Q: How can a binder grip a site that combines an exposed strand, hydrophobic patches and charges of both signs?

A: That is the problem posed by this target, an HTH asnC-type domain-containing protein. Covering its hydrophobic groups also takes water from polar neighbours, which then need partners. All structures and binding changes here are predicted, not measured.

Q: The target sequence is: MTAYSPDATDWRILDVLQREGRASFAELARAVSMSPSAVTERVRRLEEAGVIQGYAAVVDPDRLGLPILAFVRLRYPTGNYKPFHDLVAVTPEILEAHHVTGDDCFVIKVAARTMRHLEEVAGRIGALGSVTTSVVYSSPLPRRPLGH

The starting minibinder, 75 residues long, is: SRKERRERIVRLIAEWAREKAREGYIVRAVSTDAKGNTITIEADADGVTVRRDFLPGEDDSNLTGFDLDVRPADR

Co-folded model of the target and the binder:
Amino acid sequence: MTAYSPDATDWRILDVLQREGRASFAELARAVSMSPSAVTERVRRLEEAGVIQGYAAVVDPDRLGLPILAFVRLRYPTGNYKPFHDLVAVTPEILEAHHVTGDDCFVIKVAARTMRHLEEVAGRIGALGSVTTSVVYSSPLPRRPLGH
Amino acid sequence: SRKERRERIVRLIAEWAREKAREGYIVRAVSTDAKGNTITIEADADGVTVRRDFLPGEDDSNLTGFDLDVRPADR
Repeated sequence: MTAYSPDATDWRILDVLQREGRASFAELARAVSMSPSAVTERVRRLEEAGVIQGYAAVVDPDRLGLPILAFVRLRYPTGNYKPFHDLVAVTPEILEAHHVTGDDCFVIKVAARTMRHLEEVAGRIGALGSVTTSVVYSSPLPRRPLGH
Repeated sequence: SRKERRERIVRLIAEWAREKAREGYIVRAVSTDAKGNTITIEADADGVTVRRDFLPGEDDSNLTGFDLDVRPADR
């Protein structure tokens, strides 16, 4: 399957939407100097191609009573990862989980209310293997839109 | 502010470390930047300390996350 090849107009649309996901088609059309019907077709094509995977609010966990962000690294000594997948499915404190190369098998992003709460989550992960926990002190770049 | 959030993280770790120490653990949490500027939080039966070791004119703006180490006091 060939990767989608966005043109300059596609990139302008993606730049606006990644910054202003609530923009109406009329607003988006104005921002990129297109008719509303042309923008609508372009956006639908980007959605159908899977380039736009969806729209969601971006929230600040600290303002929601989750001031502690941490990365838990799990070294999982077996080749059977089903117990880890099952744990992730039932653990809402886990925001991201990634299987990575190298000595650590999984890198897991966690949000917690308290250090005790983080300890409880890390303890559940640690039932599967060896864990190392690093608490985020600051986030110089929490997120950046993709390429323009 | 971002400075207030950073100071809150230190306080939350220190409070938790004190609790763990009362439960019979030794706790060490360390954040260090590339120049060696460091915040160290340690707790044991004697209490909790927060130590800030900065080079002249430096502050905590480039510190990374805190790496946690918790172990039983008798081991």

True or false: Arg8Leu with Ile9Arg makes it a weaker binder.

A: True, the mutant is predicted to be weaker, so the starting design remains the current lead. In the binder's first helix, Arg8 forms a salt bridge with target Asp62, and Ile9 rests against target Tyr137. The mutant cannot be placed reliably. Burying a charge at position 9 may be costly, but the two edits cannot be separated.

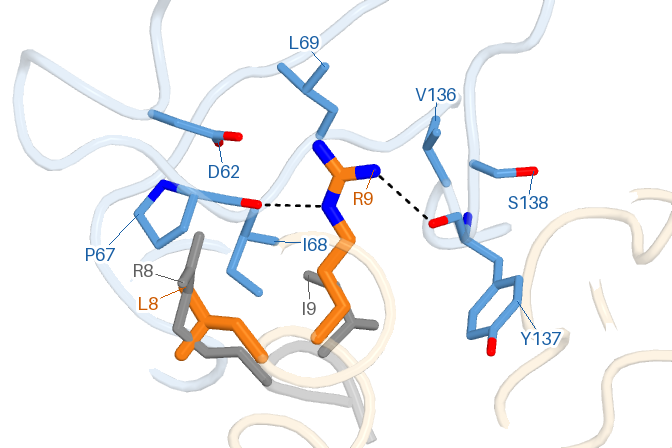
Arg8Leu and Ile9Arg near target Asp62 and Tyr137, with old side chains gray, new ones orange and target residues blue. Throughout, dashed lines are the polar contacts of just the one model drawn; only those that persist from model to model count as bonds in the text.

Q: Does Trp16Thr improve recognition of the target?

A: No, predicted recognition worsens greatly. From the same helix, Trp16 covers target Met115 and hydrogen-bonds to target Glu119. With threonine, no dependable binding arrangement emerges, perhaps because it is too small to do either job.

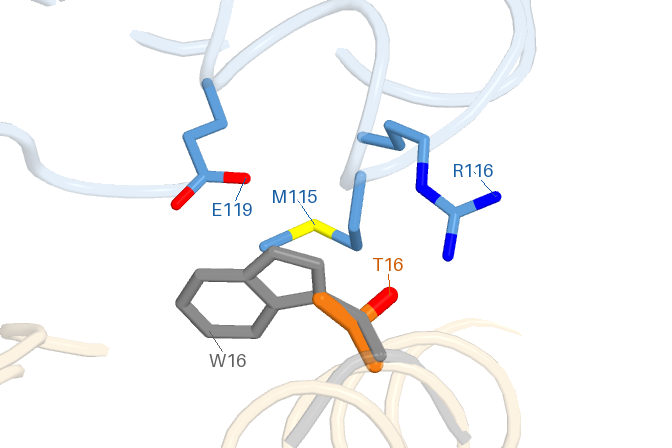
Trp16Thr near target Met115, Arg116 and Glu119.

Q: If I drop Arg8Asp with Leu63Phe from the panel, do I miss a better binder?

A: No, drop it; modelled binding declines. Asp8 loses the bridge to target Asp62 and might repel it. In a binder loop, Phe63 keeps leucine's contact with target Tyr137 and adds a backbone hydrogen bond to target Ser138. Binder Ile39 also reaches Tyr137, but these gains apparently fall short.

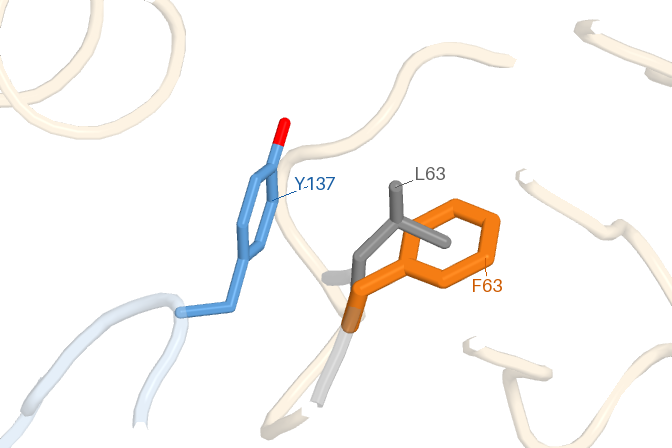
Leu63Phe beside target Tyr137.

Q: Is Leu12Glu deleterious to binding?

A: No, it is predicted to be neutral, and is not adopted. Both residues lie against target Ile68 from the first helix, so glutamate's methylene groups may stand in for leucine.

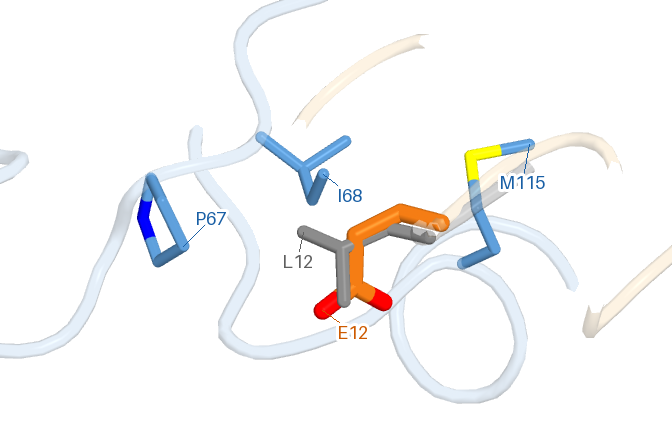
Leu12Glu near target Pro67, Ile68 and Met115.

Q: True or false: Gly65Tyr weakens binding.

A: False, predicted binding strengthens, and this mutant becomes the current lead. Gly65, in the binder's fourth strand, only grazes target Val135, Val136 and Tyr137. Tyrosine settles against target Ser134, while binder Ile39 gains contact with Tyr137. A side chain here probably covers surface that glycine leaves bare.

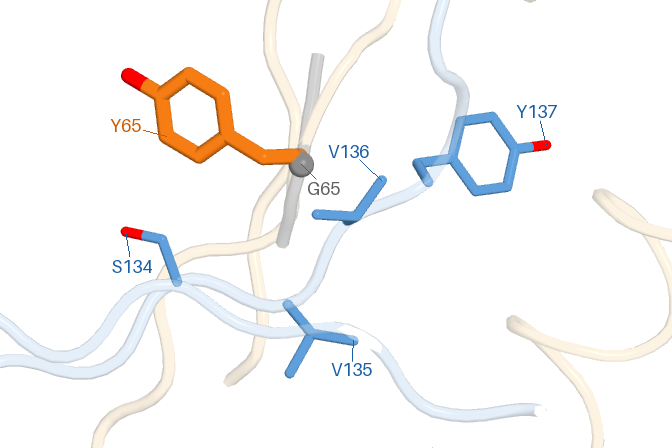
Gly65Tyr along target Ser134 to Tyr137.

Q: Does Val10Leu with Glu19His confer better recognition?

A: No, computed recognition is about the same, and the current lead stands. In the first helix, Val10's packing against target Tyr137 and Glu19's salt bridge to target Arg116 both give way to glancing contacts. Neither interaction seems essential.

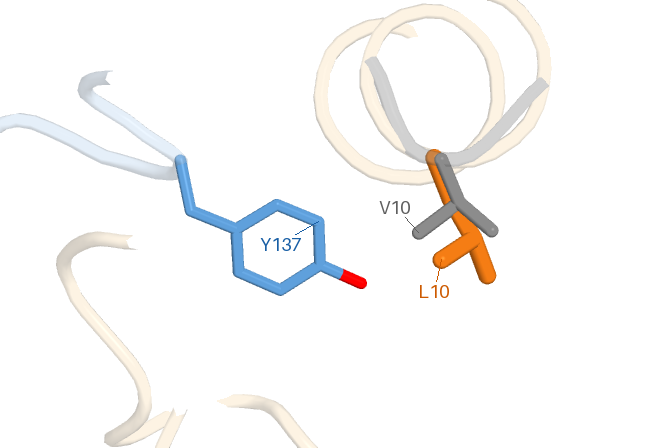
Val10Leu beside target Tyr137.

Q: Would leaving out Arg5Gln with Leu68Phe mean missing a better binder?

A: No, predicted binding falls sharply. Arg5, in the first helix, bridges to target Asp60 and Asp62, whereas glutamine hardly reaches Asp62. In the fourth strand, Phe68 still meets target Met115 and Val135 but loses leucine's packing and backbone hydrogen bond with target Thr133. Binder Ile13 also loses Val135. Lost charge pairing, disturbed strand pairing or both could be responsible.

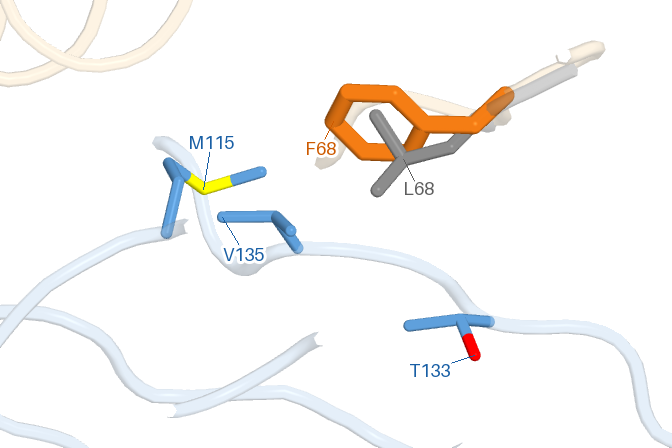
Leu68Phe among target Met115, Thr133 and Val135.

Q: Is Ile9Val with Asp60Pro deleterious?

A: Yes, it is predicted to be. Both binder residues normally touch target Tyr137, and Asp60, in a loop, also hydrogen-bonds to it. The shorter valine only skims that tyrosine, and proline makes no lasting target contact. Together they probably leave the ring less well enclosed.

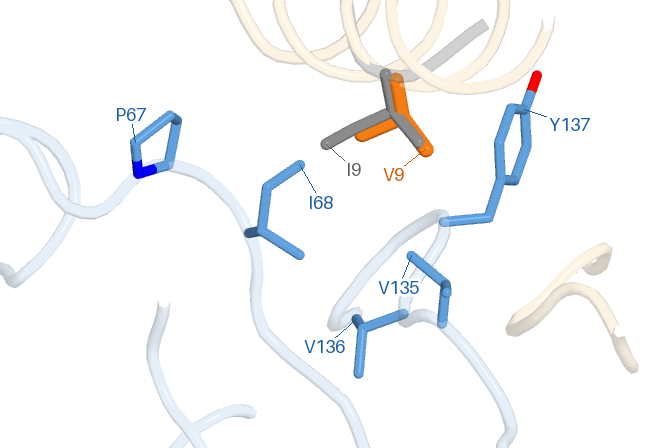
Ile9Val near target Val135, Val136 and Tyr137.

Q: True or false: Ile13Leu with Phe66Pro makes a weaker binder.

A: True, far weaker in the prediction. Ile13, in the first helix, contacts target Met115 and Val135. Phe66, in the fourth strand, pairs its backbone with Val135 and leans on target Tyr137. The mutant's placement is uncertain. Proline lacks the amide hydrogen used in strand pairing, a plausible cause, though Ile13Leu may contribute.

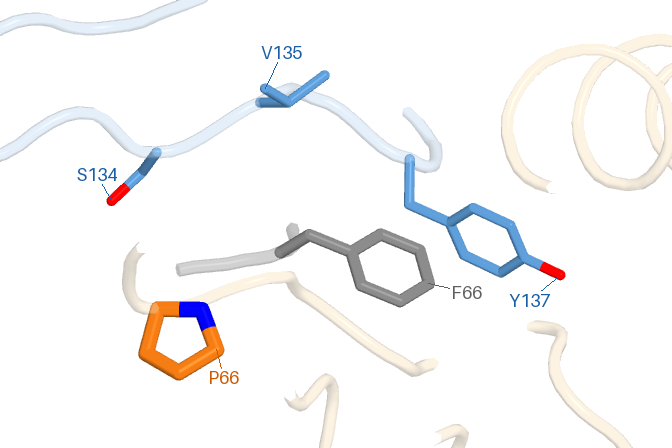
Phe66Pro, overlaid on the earlier design's pose, near target Ser134, Val135 and Tyr137.

Q: Does Leu63Ile improve recognition?

A: No, modelled recognition worsens. Both loop residues touch target Tyr137 and make a backbone hydrogen bond to target Ser138, so the contacts do not explain the decline.

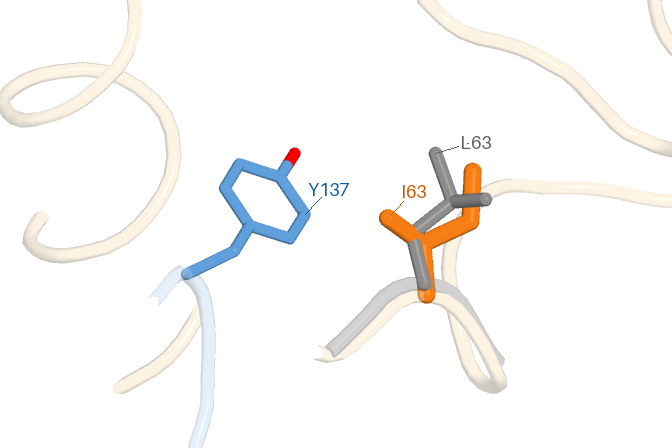
Leu63Ile beside target Tyr137.

Q: Suppose I skip Leu12Glu now that Tyr65 is present. Do I miss a better binder?

A: No, it is again expected to bind about the same. Contact with target Ile68 persists with either residue, and the current lead keeps leucine.

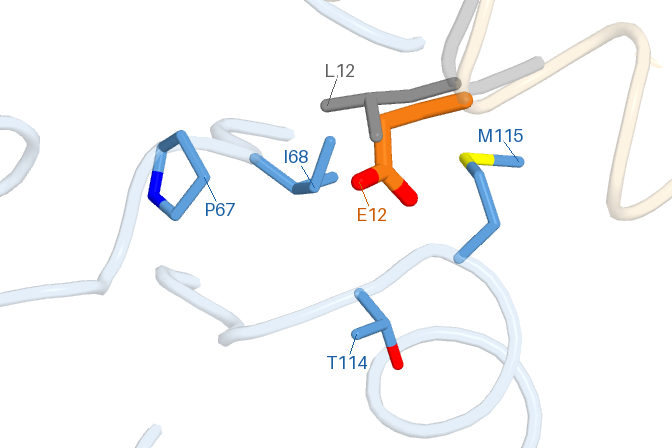
Leu12Glu near target Pro67, Ile68, Thr114 and Met115.

Q: Is Glu19Tyr with Phe66Gly harmful to binding?

A: Yes, the predicted harm is large. The edits remove the charge that pairs with target Arg116 and the ring that meets target Tyr137, and no trustworthy complex results. Since another mutant tolerates losing Glu19, suspicion falls on the flexible glycine in the strand, though that edit is not isolated.

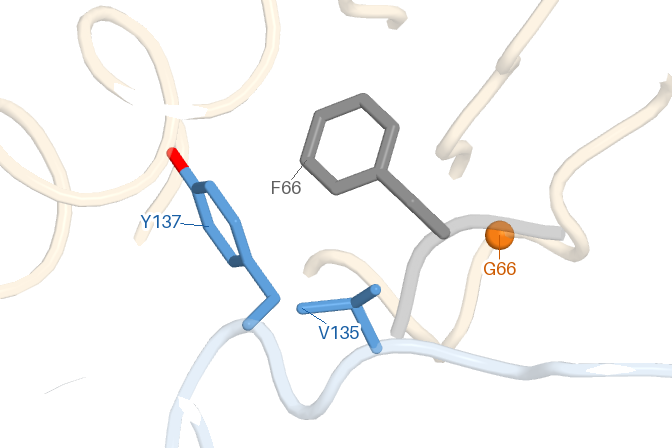
Phe66Gly near target Val135 and Tyr137.

Q: True or false: Arg6Tyr weakens binding.

A: True, computed binding is weaker. Either residue contacts target Tyr137 and Ser138 from the first helix. However, binder Val10 and Ile39 lose Tyr137, and binder Ile13 loses target Val135. The rigid ring may nudge neighbouring side chains out of place.

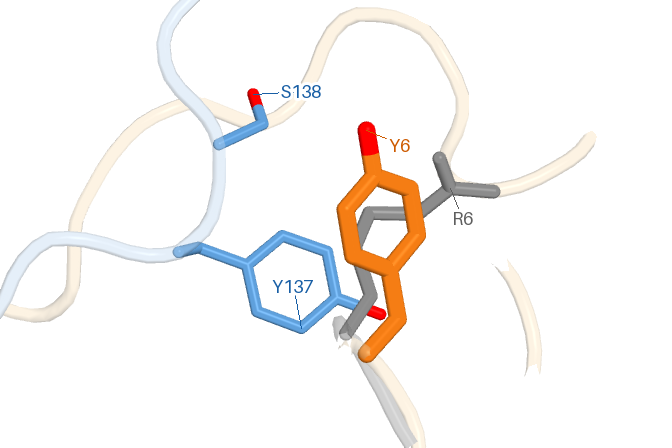
Arg6Tyr beside target Tyr137 and Ser138.

Q: Does Lys20Gln confer improved recognition?

A: No, predicted recognition worsens. Lys20, in the first helix, forms a salt bridge with target Glu119 despite lying near the positive target Arg116. Glutamine offers only a hydrogen bond to Glu119, and binder Ile13 loses target Val135. Lysine's attraction seems to outweigh the nearby repulsion.

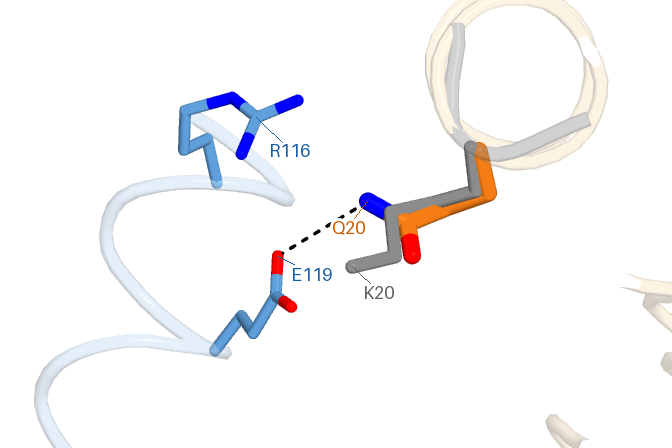
Lys20Gln near target Arg116 and Glu119.

Q: Would dropping Arg5Tyr with Tyr65Met cost me a better binder?

A: Yes, keep it; it is predicted to bind better and becomes the current lead. Tyr5 gives up the salt bridges to target Asp60 and Asp62 but still touches Asp62, hydrogen-bonds to the backbone of target Pro67 and removes a like charge near target Arg63. Met65 extends contact from target Ser134 to Phe71, Val135 and Val136, plausibly because its flexible chain fits that hydrophobic patch. Meanwhile, binder Arg6 loses target Ser138, and binder Leu68 loses target Met115. Neither edit can be credited alone.

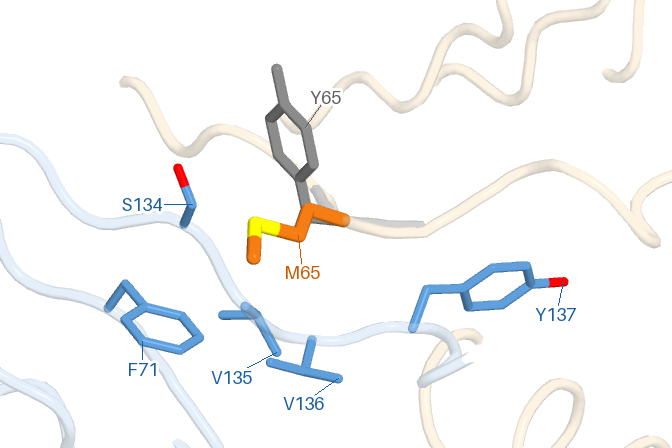
Tyr65Met near target Phe71 and Ser134 to Tyr137.

Q: Is Arg8Met deleterious?

A: No, it is neutral in the prediction, and Arg8 stays. Methionine exchanges the salt bridge to target Asp62 for packing against target Pro67, which may compensate.

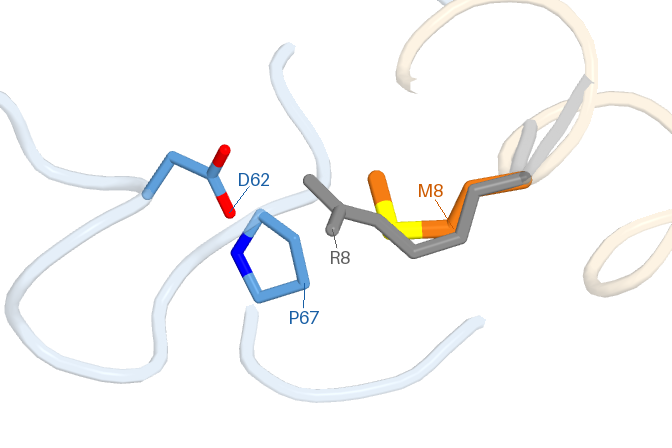
Arg8Met near target Asp62 and Pro67.

Q: True or false: Glu58Asp makes a weaker binder.

A: False; predicted binding barely shifts, and the edit is not kept. Neither residue in this binder loop engages the target consistently, so shortening the side chain probably matters little.

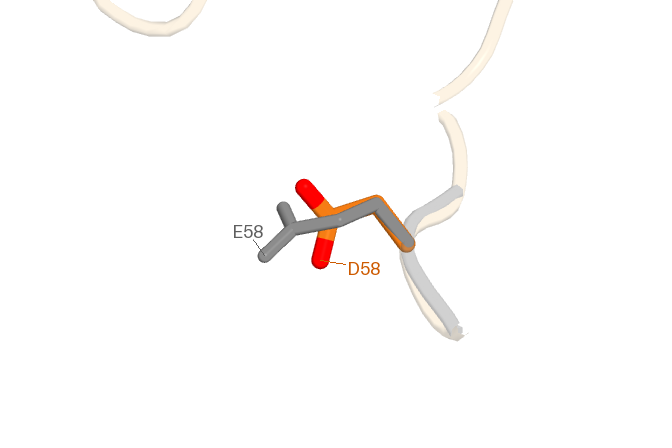
Glu58Asp, with no target residue close enough to draw.

Q: Which design comes out best overall?

A: The one carrying Arg5Tyr and Gly65Met, the latter reached by way of tyrosine. It is predicted to bind far better than the start, with a confidently modelled interface.

Its sequence is: SRKEYRERIVRLIAEWAREKAREGYIVRAVSTDAKGNTITIEADADGVTVRRDFLPGEDDSNLTMFDLDVRPADR

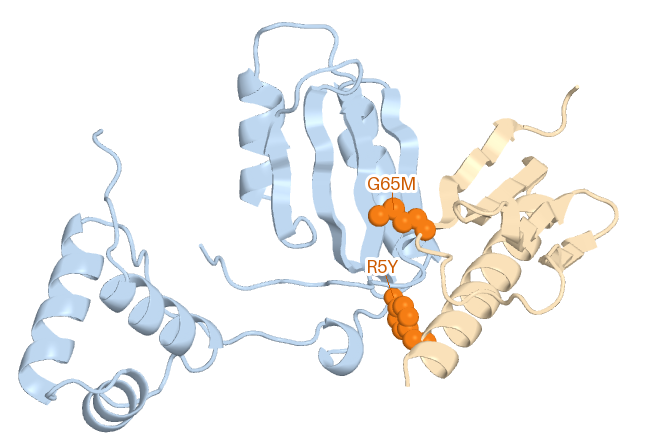
The final complex, with the target pale blue, the binder pale orange and side chains that differ from the start as orange spheres.

Q: What does this target want from a binder?

A: The predictions favor backbone pairing along the target's strand and adjoining loop: binder Leu68 with Thr133, Phe66 with Val135, and Thr64 with Tyr137 and Ser138. They also favor surrounding target Tyr137 with the binder's hydrophobic Ile9, Leu63 and Phe66, supported by its Arg6 and hydrogen-bonding Asp60. Binder position 65 benefits from a substantial side chain, and the best combination has methionine there and tyrosine at position 5. Facing target Met115 and Glu119, the binder's helix does best with a large aromatic residue, Trp16, and a positive one, Lys20.

Binder positions 8, 10, 12, 19 and 58 each accept at least one substitution with little predicted change. The predictions argue against shrinking Trp16, neutralizing Lys20, or placing tyrosine at 6 or isoleucine at 63. Less certainly, because the evidence comes from paired edits, they discourage proline or glycine at 66, phenylalanine at 68, proline at 60, aspartate at 8, and a charged or smaller residue at 9.